# Mutational analysis of a minibinder designed against SarZ

The starting design was a 66-residue minibinder that laid two helices across a mostly helical surface of SarZ, an HTH-type transcriptional regulator from Dehalobacter. All structures and effects on binding described here were computed, and none was measured.

Target sequence: MEDCIYKSSPYRSPGSRIAVLYRMDRDFFAKKLKEYCLGTSEMAVLLQLSYYRELSQDQISTNIVMDKTTLSKIVKKLLHKGHIYMVRDTQDNRVHLLGLTQKGQEMIPVLKDATAEWVSIISKGFEPEEITLFCNILDRMIVSVEAYEADQVNN

Starting binder sequence: GRRERLLREFARYDRRAIRRAKRAGGRESRRRFAKIRYAYHKFHDALDNGDLDKAEYFLRYLRRLA

The two are predicted to dock like this:
């Protein structure tokens, strides 16, 4: 068998394909959000807040897998831009809760429309059942990685 | 309605499950956080698809972690 430069093709493995799609996803949303001066991490936080009246920073960092340092920076940007507000939890004054302002709420349809457009692009030519299966497979891959990472801690 | 109730309950148990996961420490903490994230994504997928029975299933899953 000849060794050739194509052994490391960026499209040969599931991981390479995921990396390519992730880069394309980030580029798509960067372009869509440019006129609103929003980053994709800000978009993720705003969309999570659209489901709930208020969330703690711990809930946000846990649920979208964002480290606390990065989330703190994103929260500061969103507060400065006026998209979110911060209040102290009346039941636990050590906890701050985040919610959408009216300005933040007005962005939600824009973000949802951009998301729907991206989904339409990547789903073109597939049956709905194929997309459902693909999403379930991705979820199972994520679970496998998280289980592996949990086992790296010897306790 | 039902959707709003499920969201309120999910947020409540999410906070409790996170608190419990923090107390566990080490490998158990990581396993609990992975399960919380799994429940979160499956719950919201179900809500977005209008499948409130499936959403309630994952709410109950989360409750076991709280």
């Amino acid at each position: 068998m000849e060794d050739c430069i194509y052994k490391s093709s960026p499209y040969r493995s599931p991981g390479s394909r995921i990396a390519v799609l992730y880069r394309m996803d980030r580029d798509f949303f960067a372009k869509k959000l440019k006129e609103y001066c929003l980053g994709t991490s800000e978009m993720a936080v705003l969309l999570q807040l659209s489901y709930y009246r208020e969330l703690s920073q711990d809930q946000i960092s846990t649920n979208i897998v964002m480290d606390k340092t990065t989330l703190s920076k994103i929260v500061k940007k969103l507060l400065h831009k006026g998209h979110i507000y911060m209040v102290r939890d009346t039941q636990d004054n050590r906890v701050h809760l985040l919610g959408l302002t009216q300005k933040g709420q007005e962005m939600i349809p824009v973000l949802k429309d951009a998301t729907a457009e991206w989904v339409s692009i990547i789903s073109k030519g597939f049956e709905p059942e194929e997309i459902t299966l693909f999403c379930n497979i991705l979820d199972r891959m994520i679970v496998s990685v998280e289980a592996y990472e949990a086992d790296q801690v010897n306790n | 309605g039902r959707r709003e109730r499920l969201l309120r309950e999910f947020a409540r148990y999410d906070r409790r499950a996170i608190r419990r996961a923090k107390r566990a420490g080490g490998r158990e903490s990581r396993r609990r956080f992975a399960k919380i994230r799994y429940a979160y994504h499956k719950f919201h997928d179900a809500l977005d698809n209008g499948d409130l029975d499936k959403a309630e299933y994952f709410l109950r899953y989360l409750r076991r972690l709280a």

The binder's first helix ran from target Y51 and Y52, past target Q59 and N63, to target D58. Its second helix shared part of this surface and also reached the target's C-terminal stretch, between N136 and V153. Below, residues belong to the binder unless assigned to the target, and each variant was made from, and compared with, the best design so far.

1. D14→I + R30→L + H41→F gave a large predicted loss. In the first helix, D14 had hydrogen-bonded to target Q59 and N63. In the second, H41 had bonded to the backbone of target N63, and R30 had rested against target A150 and V153. The variant could not be placed reliably on the target. Its nonpolar side chains could not have kept the hydrogen bonds, a plausible cause, although the three mutations were not separated.

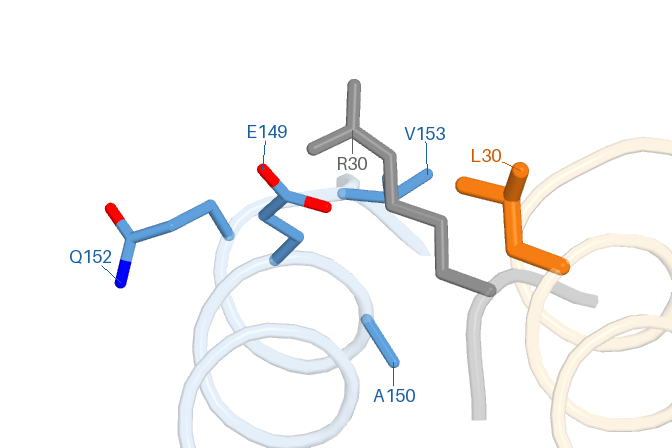
R30→L beside target E149, A150, Q152 and V153, with the old side chain in gray, the new one in orange and target residues in blue. Each close-up shows one of several predicted models, with close polar atoms joined by dashes; the description keeps to bonds found in a majority of the models.

2. L7→Y + R30→L + H44→L was expected to hurt binding. L7 and H44, one from each helix, had both leaned on target Y51 and Y52, and H44 had hydrogen-bonded to the latter. Leucine could not supply that bond, and tyrosine at position 7 may have crowded the target's rings. With no dependable model of the complex, these explanations remained tentative.

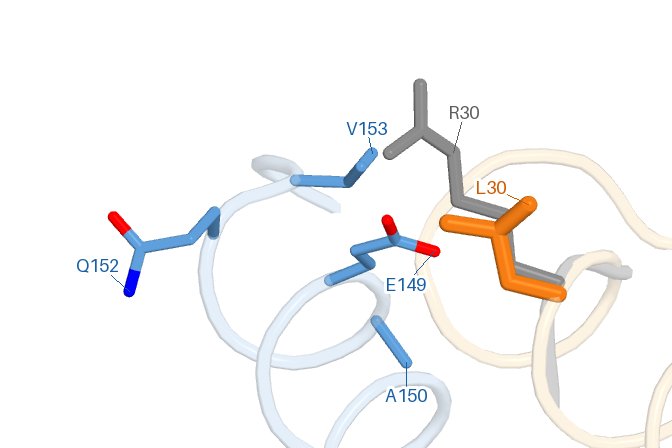
R30→L, shown with target E149, A150, Q152 and V153.

3. R30→V alone produced a predicted gain. Valine touched the same target residues as arginine, A150 and V153, and a compact, uncharged side chain probably suited this small hydrophobic patch better. Nearby, R27 gained a hydrogen bond to the backbone of target A150 but stopped resting on target D151, while Y38 lost target V143 and K42 its bond to target N136. The mutation was carried forward.

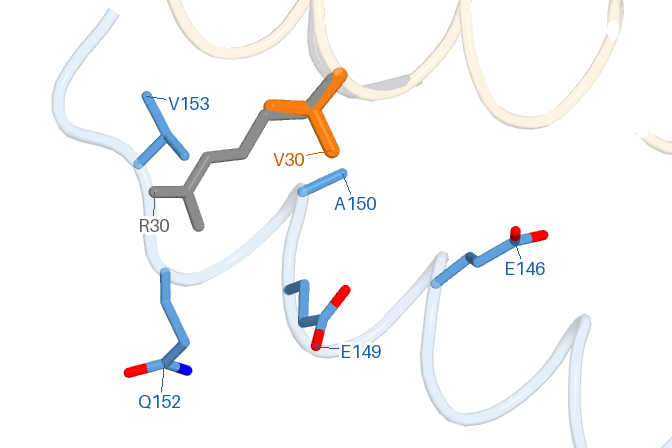
R30→V among target E146, E149, A150 and V153.

4. For R3→L + F33→E + Y40→G, the predicted effect was strongly negative. R3 had only grazed target Y51, whereas in the second helix F33 had lain against target T62, and Y40 against target Q48 and N63. No reliable binding arrangement emerged. Glycine removed a large contact surface and tends to destabilize helices, and glutamate put a charge where a ring had been, so either could have contributed.

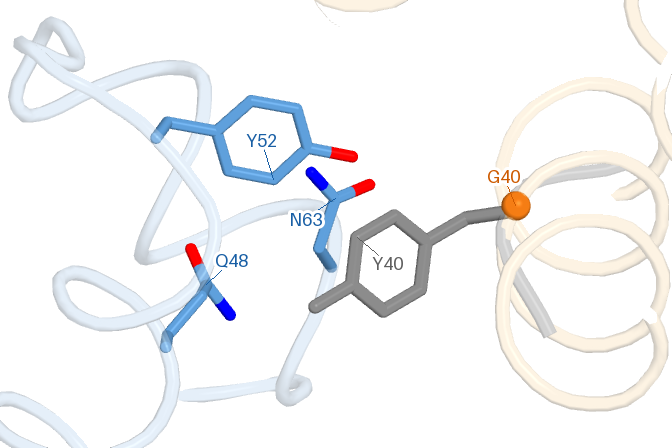
Y40→G near target Q48, Y52 and N63, with the variant superimposed on the earlier design's pose.

5. R15→N left predicted binding about the same. At this first-helix position, asparagine kept the contact with target Q59 but gave up the salt bridge to D89 in a target loop. The ion pair apparently added little, as is common where water competes for the charges. R15 was retained.

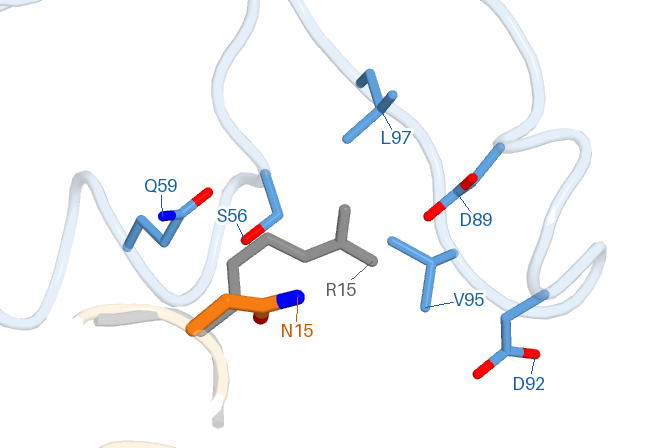
R15→N with target S56, Q59, D89 and L97.

6. I18→L brought a predicted loss. Isoleucine had fitted against target D58, Q59 and T62 from the first helix, and leucine kept only the latter two. D14 also lost its hydrogen bond to target N63, and new contacts made by K22, R37 and Y40 evidently did not compensate. Because the two side chains are isomers, the result pointed to shape as the important property here.

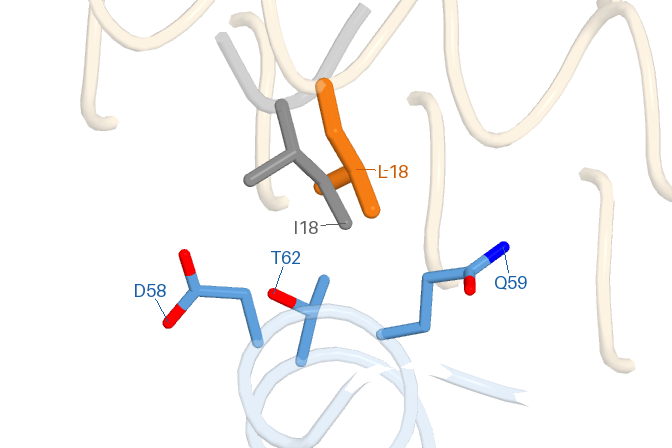
I18→L facing target D58, Q59 and T62.

7. D14→Q was expected to help binding. Glutamine hydrogen-bonded to the same partners as aspartate, target Q59 and N63. Being longer, neutral and able both to donate and to accept hydrogen bonds, it may have matched these two amides more comfortably. Its neighbour R15 gained a bond to target Q59 and a contact with target L97, although L7, I18 and Y40 lost some packing. This variant, carrying V30 and Q14, became the best design so far.

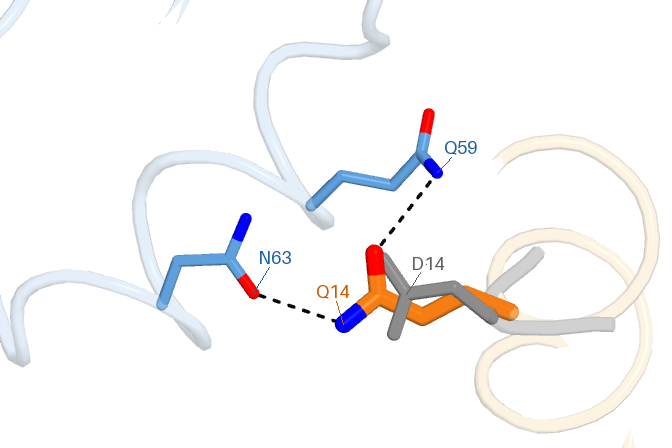
D14→Q beside target Q59 and N63.

8. L7→I had an essentially neutral predicted effect and was not kept. Both side chains lay against target Y52, suggesting that this part of the first helix was indifferent to branching. At the other end of the interface, R27 lost its hydrogen bonds to the backbone of target A150 and D151 without evident net cost.

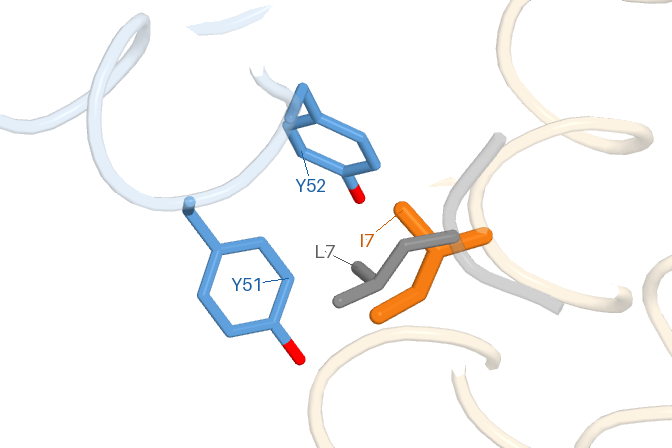
L7→I next to target Y51 and Y52.

9. With R27→K, no appreciable change in binding was predicted. From the second helix, arginine had hydrogen-bonded to the backbone of target A150, D151 and V153. Lysine instead lay along those residues and target N155. The particular bonds therefore seemed dispensable, at least while a long, positive side chain remained. R27 stayed in the design.

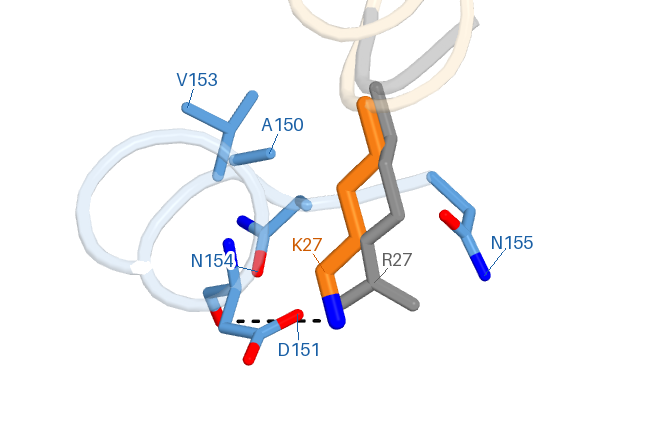
R27→K with target A150, D151, V153 and N155.

10. The predicted effect of F10→I was negative. Phenylalanine had scarcely reached target Y52, and isoleucine actually made fuller contact with it, so the direct contacts did not explain the loss. Elsewhere, R15 came away from target L97. A short, β-branched residue may have supported this part of the first helix less well than the aromatic ring.

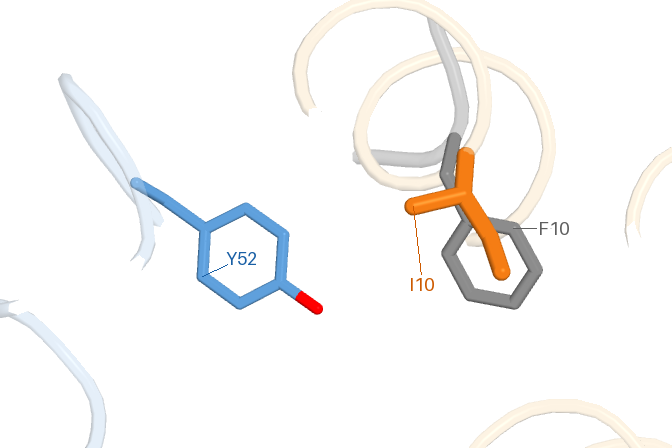
F10→I alongside target Y52.

11. K22→R + R31→L + I36→N was expected to hurt binding severely. K22 had formed a salt bridge from the first helix to target D58, which arginine could in principle have preserved. In the second helix, R31 had merely brushed target A150 and D151, and I36 target T62. The modelled complex was too uncertain to read. Polar asparagine in place of I36 might have disturbed the binder's own packing, but no mutation could be singled out.

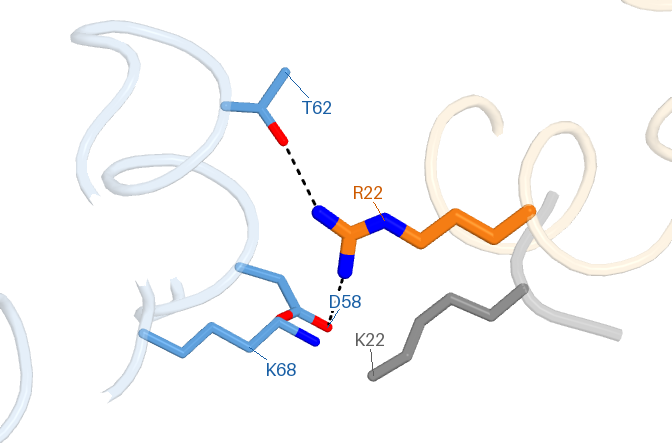
K22→R near target D58, T62 and K68.

12. F10→M gave neither a predicted gain nor a loss, and F10 was retained. Like isoleucine, methionine made fuller contact with target Y52, so that contact did not distinguish the two outcomes. A longer, unbranched side chain perhaps filled the space of the phenylalanine more faithfully.

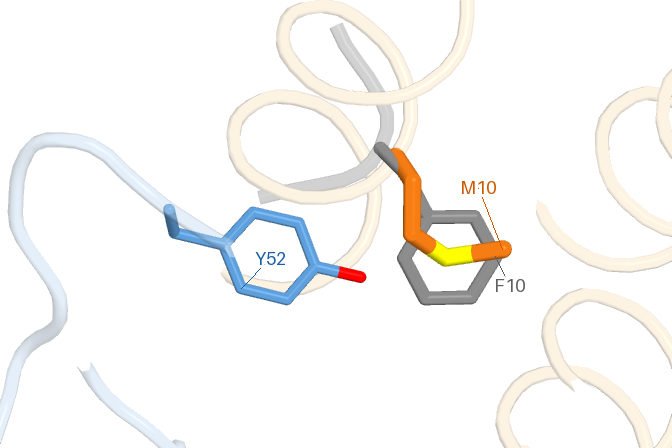
F10→M alongside target Y52.

13. Q14→L caused a large predicted loss. Leucine is close to glutamine in size but could not hydrogen-bond to target Q59 and N63, and the binder no longer had a well-defined position on the target. This single mutation suggested that the two target amides needed a polar partner, in keeping with the loss in variant 1, which included isoleucine here.

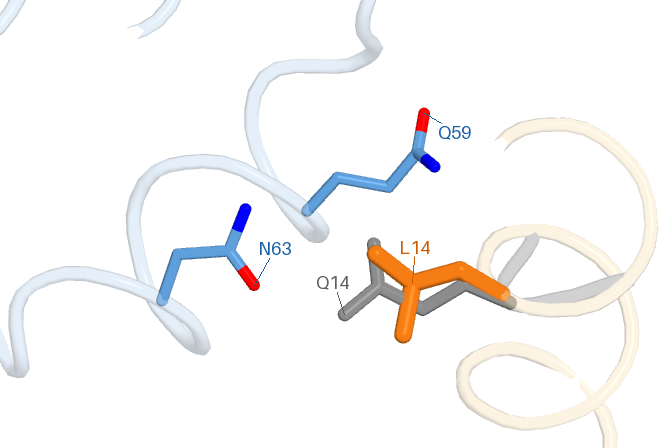
Q14→L beside target Q59 and N63, with the variant superimposed on the earlier design's pose.

14. I18→Q had a negative predicted effect. Glutamine touched target Q59 and T62 and hydrogen-bonded to the latter and to the backbone of target D58, but like leucine it lost isoleucine's packing against that aspartate. The new bonds probably did not repay the poorer fit and the cost of drawing an amide out of water.

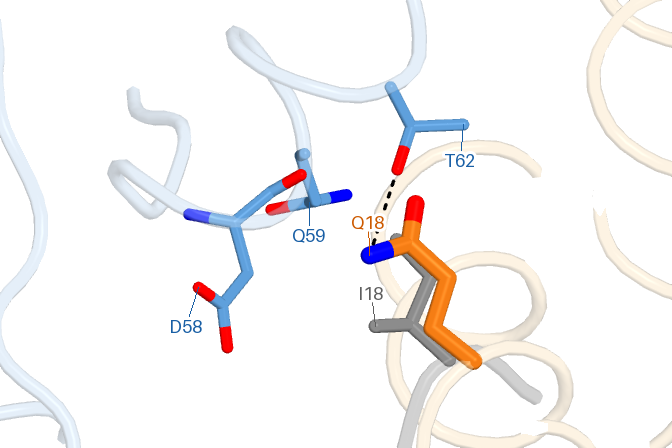
I18→Q facing target D58, Q59 and T62.

15. L7→G + F33→H + F43→L made little difference to predicted binding and was set aside. Glycine gave up most of the contact between L7 and target Y52. In the second helix, positions 33 and 43 remained on the fringes of target T62 and Y52, respectively. A11 and H44 also lost packing against target Y52, which fresh contacts of R8, Q14 and Y40 with target R53, Q59 and Q48 may have offset.

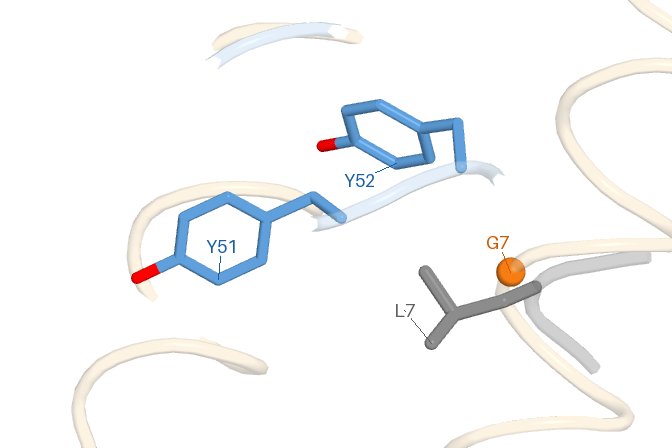
L7→G next to target Y51 and Y52.

16. A11→L + R27→E + F33→Y led to a large predicted loss. Leucine kept alanine's contact with target Y52 and its backbone hydrogen bond to target Q59, and tyrosine added a bond to target K68. Glutamate, however, lost all of R27's steady contact with target A150, D151 and V153, while Y40 parted from target Y52. Reversing the charge beside an acidic stretch of the target was a plausible cause, though crowding by L11 or an effect of Y33 could not be excluded.

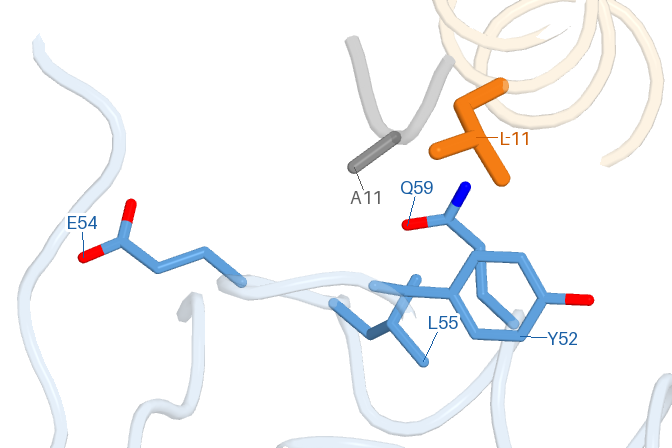
A11→L among target Y52, E54, L55 and Q59.

17. R15→Q was predicted to be roughly neutral and was not adopted. Glutamine stayed against target Q59 and hydrogen-bonded to target S56, while giving up arginine's bond to target Q59, contact with target L97 and salt bridge to target D89. As with asparagine, a neutral polar residue appeared sufficient.

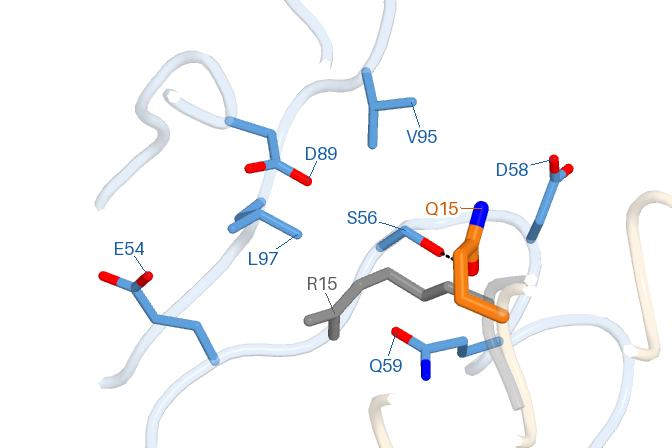
R15→Q with target S56, Q59, D89 and L97.

18. A11→V + H41→R + F43→N yielded a large predicted gain. In the first helix, valine kept alanine's contacts and extended the hydrophobic packing to target L55. In the second, H41 by then had no steady partner, whereas arginine formed salt bridges with target D139 and E146 and lay against target I142 between them. Asparagine gave up the marginal contact of F43 with target Y52. In addition, R3 and L7 engaged target Y51, and Y38 regained target V143. The contacts suggested V11 and R41 as contributors, but neither was tested alone. All three mutations were kept.

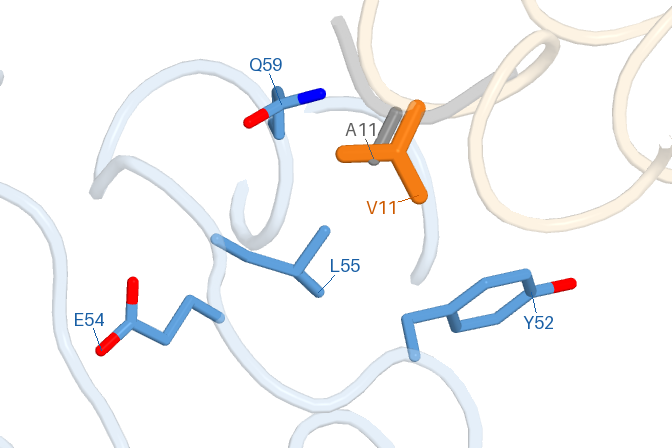
A11→V among target Y52, E54, L55 and Q59.

The best design overall was variant 18, which differed from the start by A11→V + D14→Q + R30→V + H41→R + F43→N. Its interface was modelled with confidence, and its predicted gain over the starting design was large.

Final binder sequence: GRRERLLREFVRYQRRAIRRAKRAGGRESVRRFAKIRYAYRKNHDALDNGDLDKAEYFLRYLRRLA

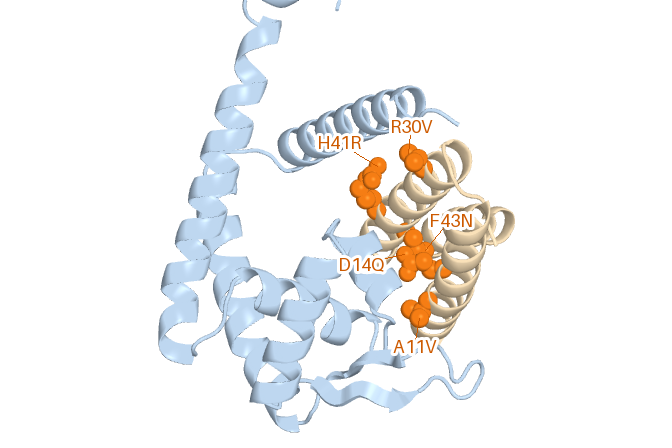
The whole final complex, with the target in pale blue, the binder in pale orange and the side chains that differ from the start as orange spheres.

Taken together, the predictions favored a polar side chain at position 14, glutamine being the best tried, to hydrogen-bond with target Q59 and N63. They also favored isoleucine at 18 against target D58, Q59 and T62, and a compact valine at 30 against target A150 and V153. The best combination further placed valine at 11 against target Y52 and L55 and arginine at 41 between target D139 and E146, alongside asparagine at 43. Y40 and H44 completed the modelled contacts around target Q48, Y51 and Y52. Positions 7 and 15 were tolerant, position 27 accepted either arginine or lysine, and position 10 either phenylalanine or methionine.

The predictions argued against a hydrophobic residue at 14, leucine or glutamine at 18, and isoleucine at 10. With less certainty, because these were tested only in combinations, they also disfavored an acidic residue at 27 or 33, asparagine at 36, glycine at 40 and leucine at 44.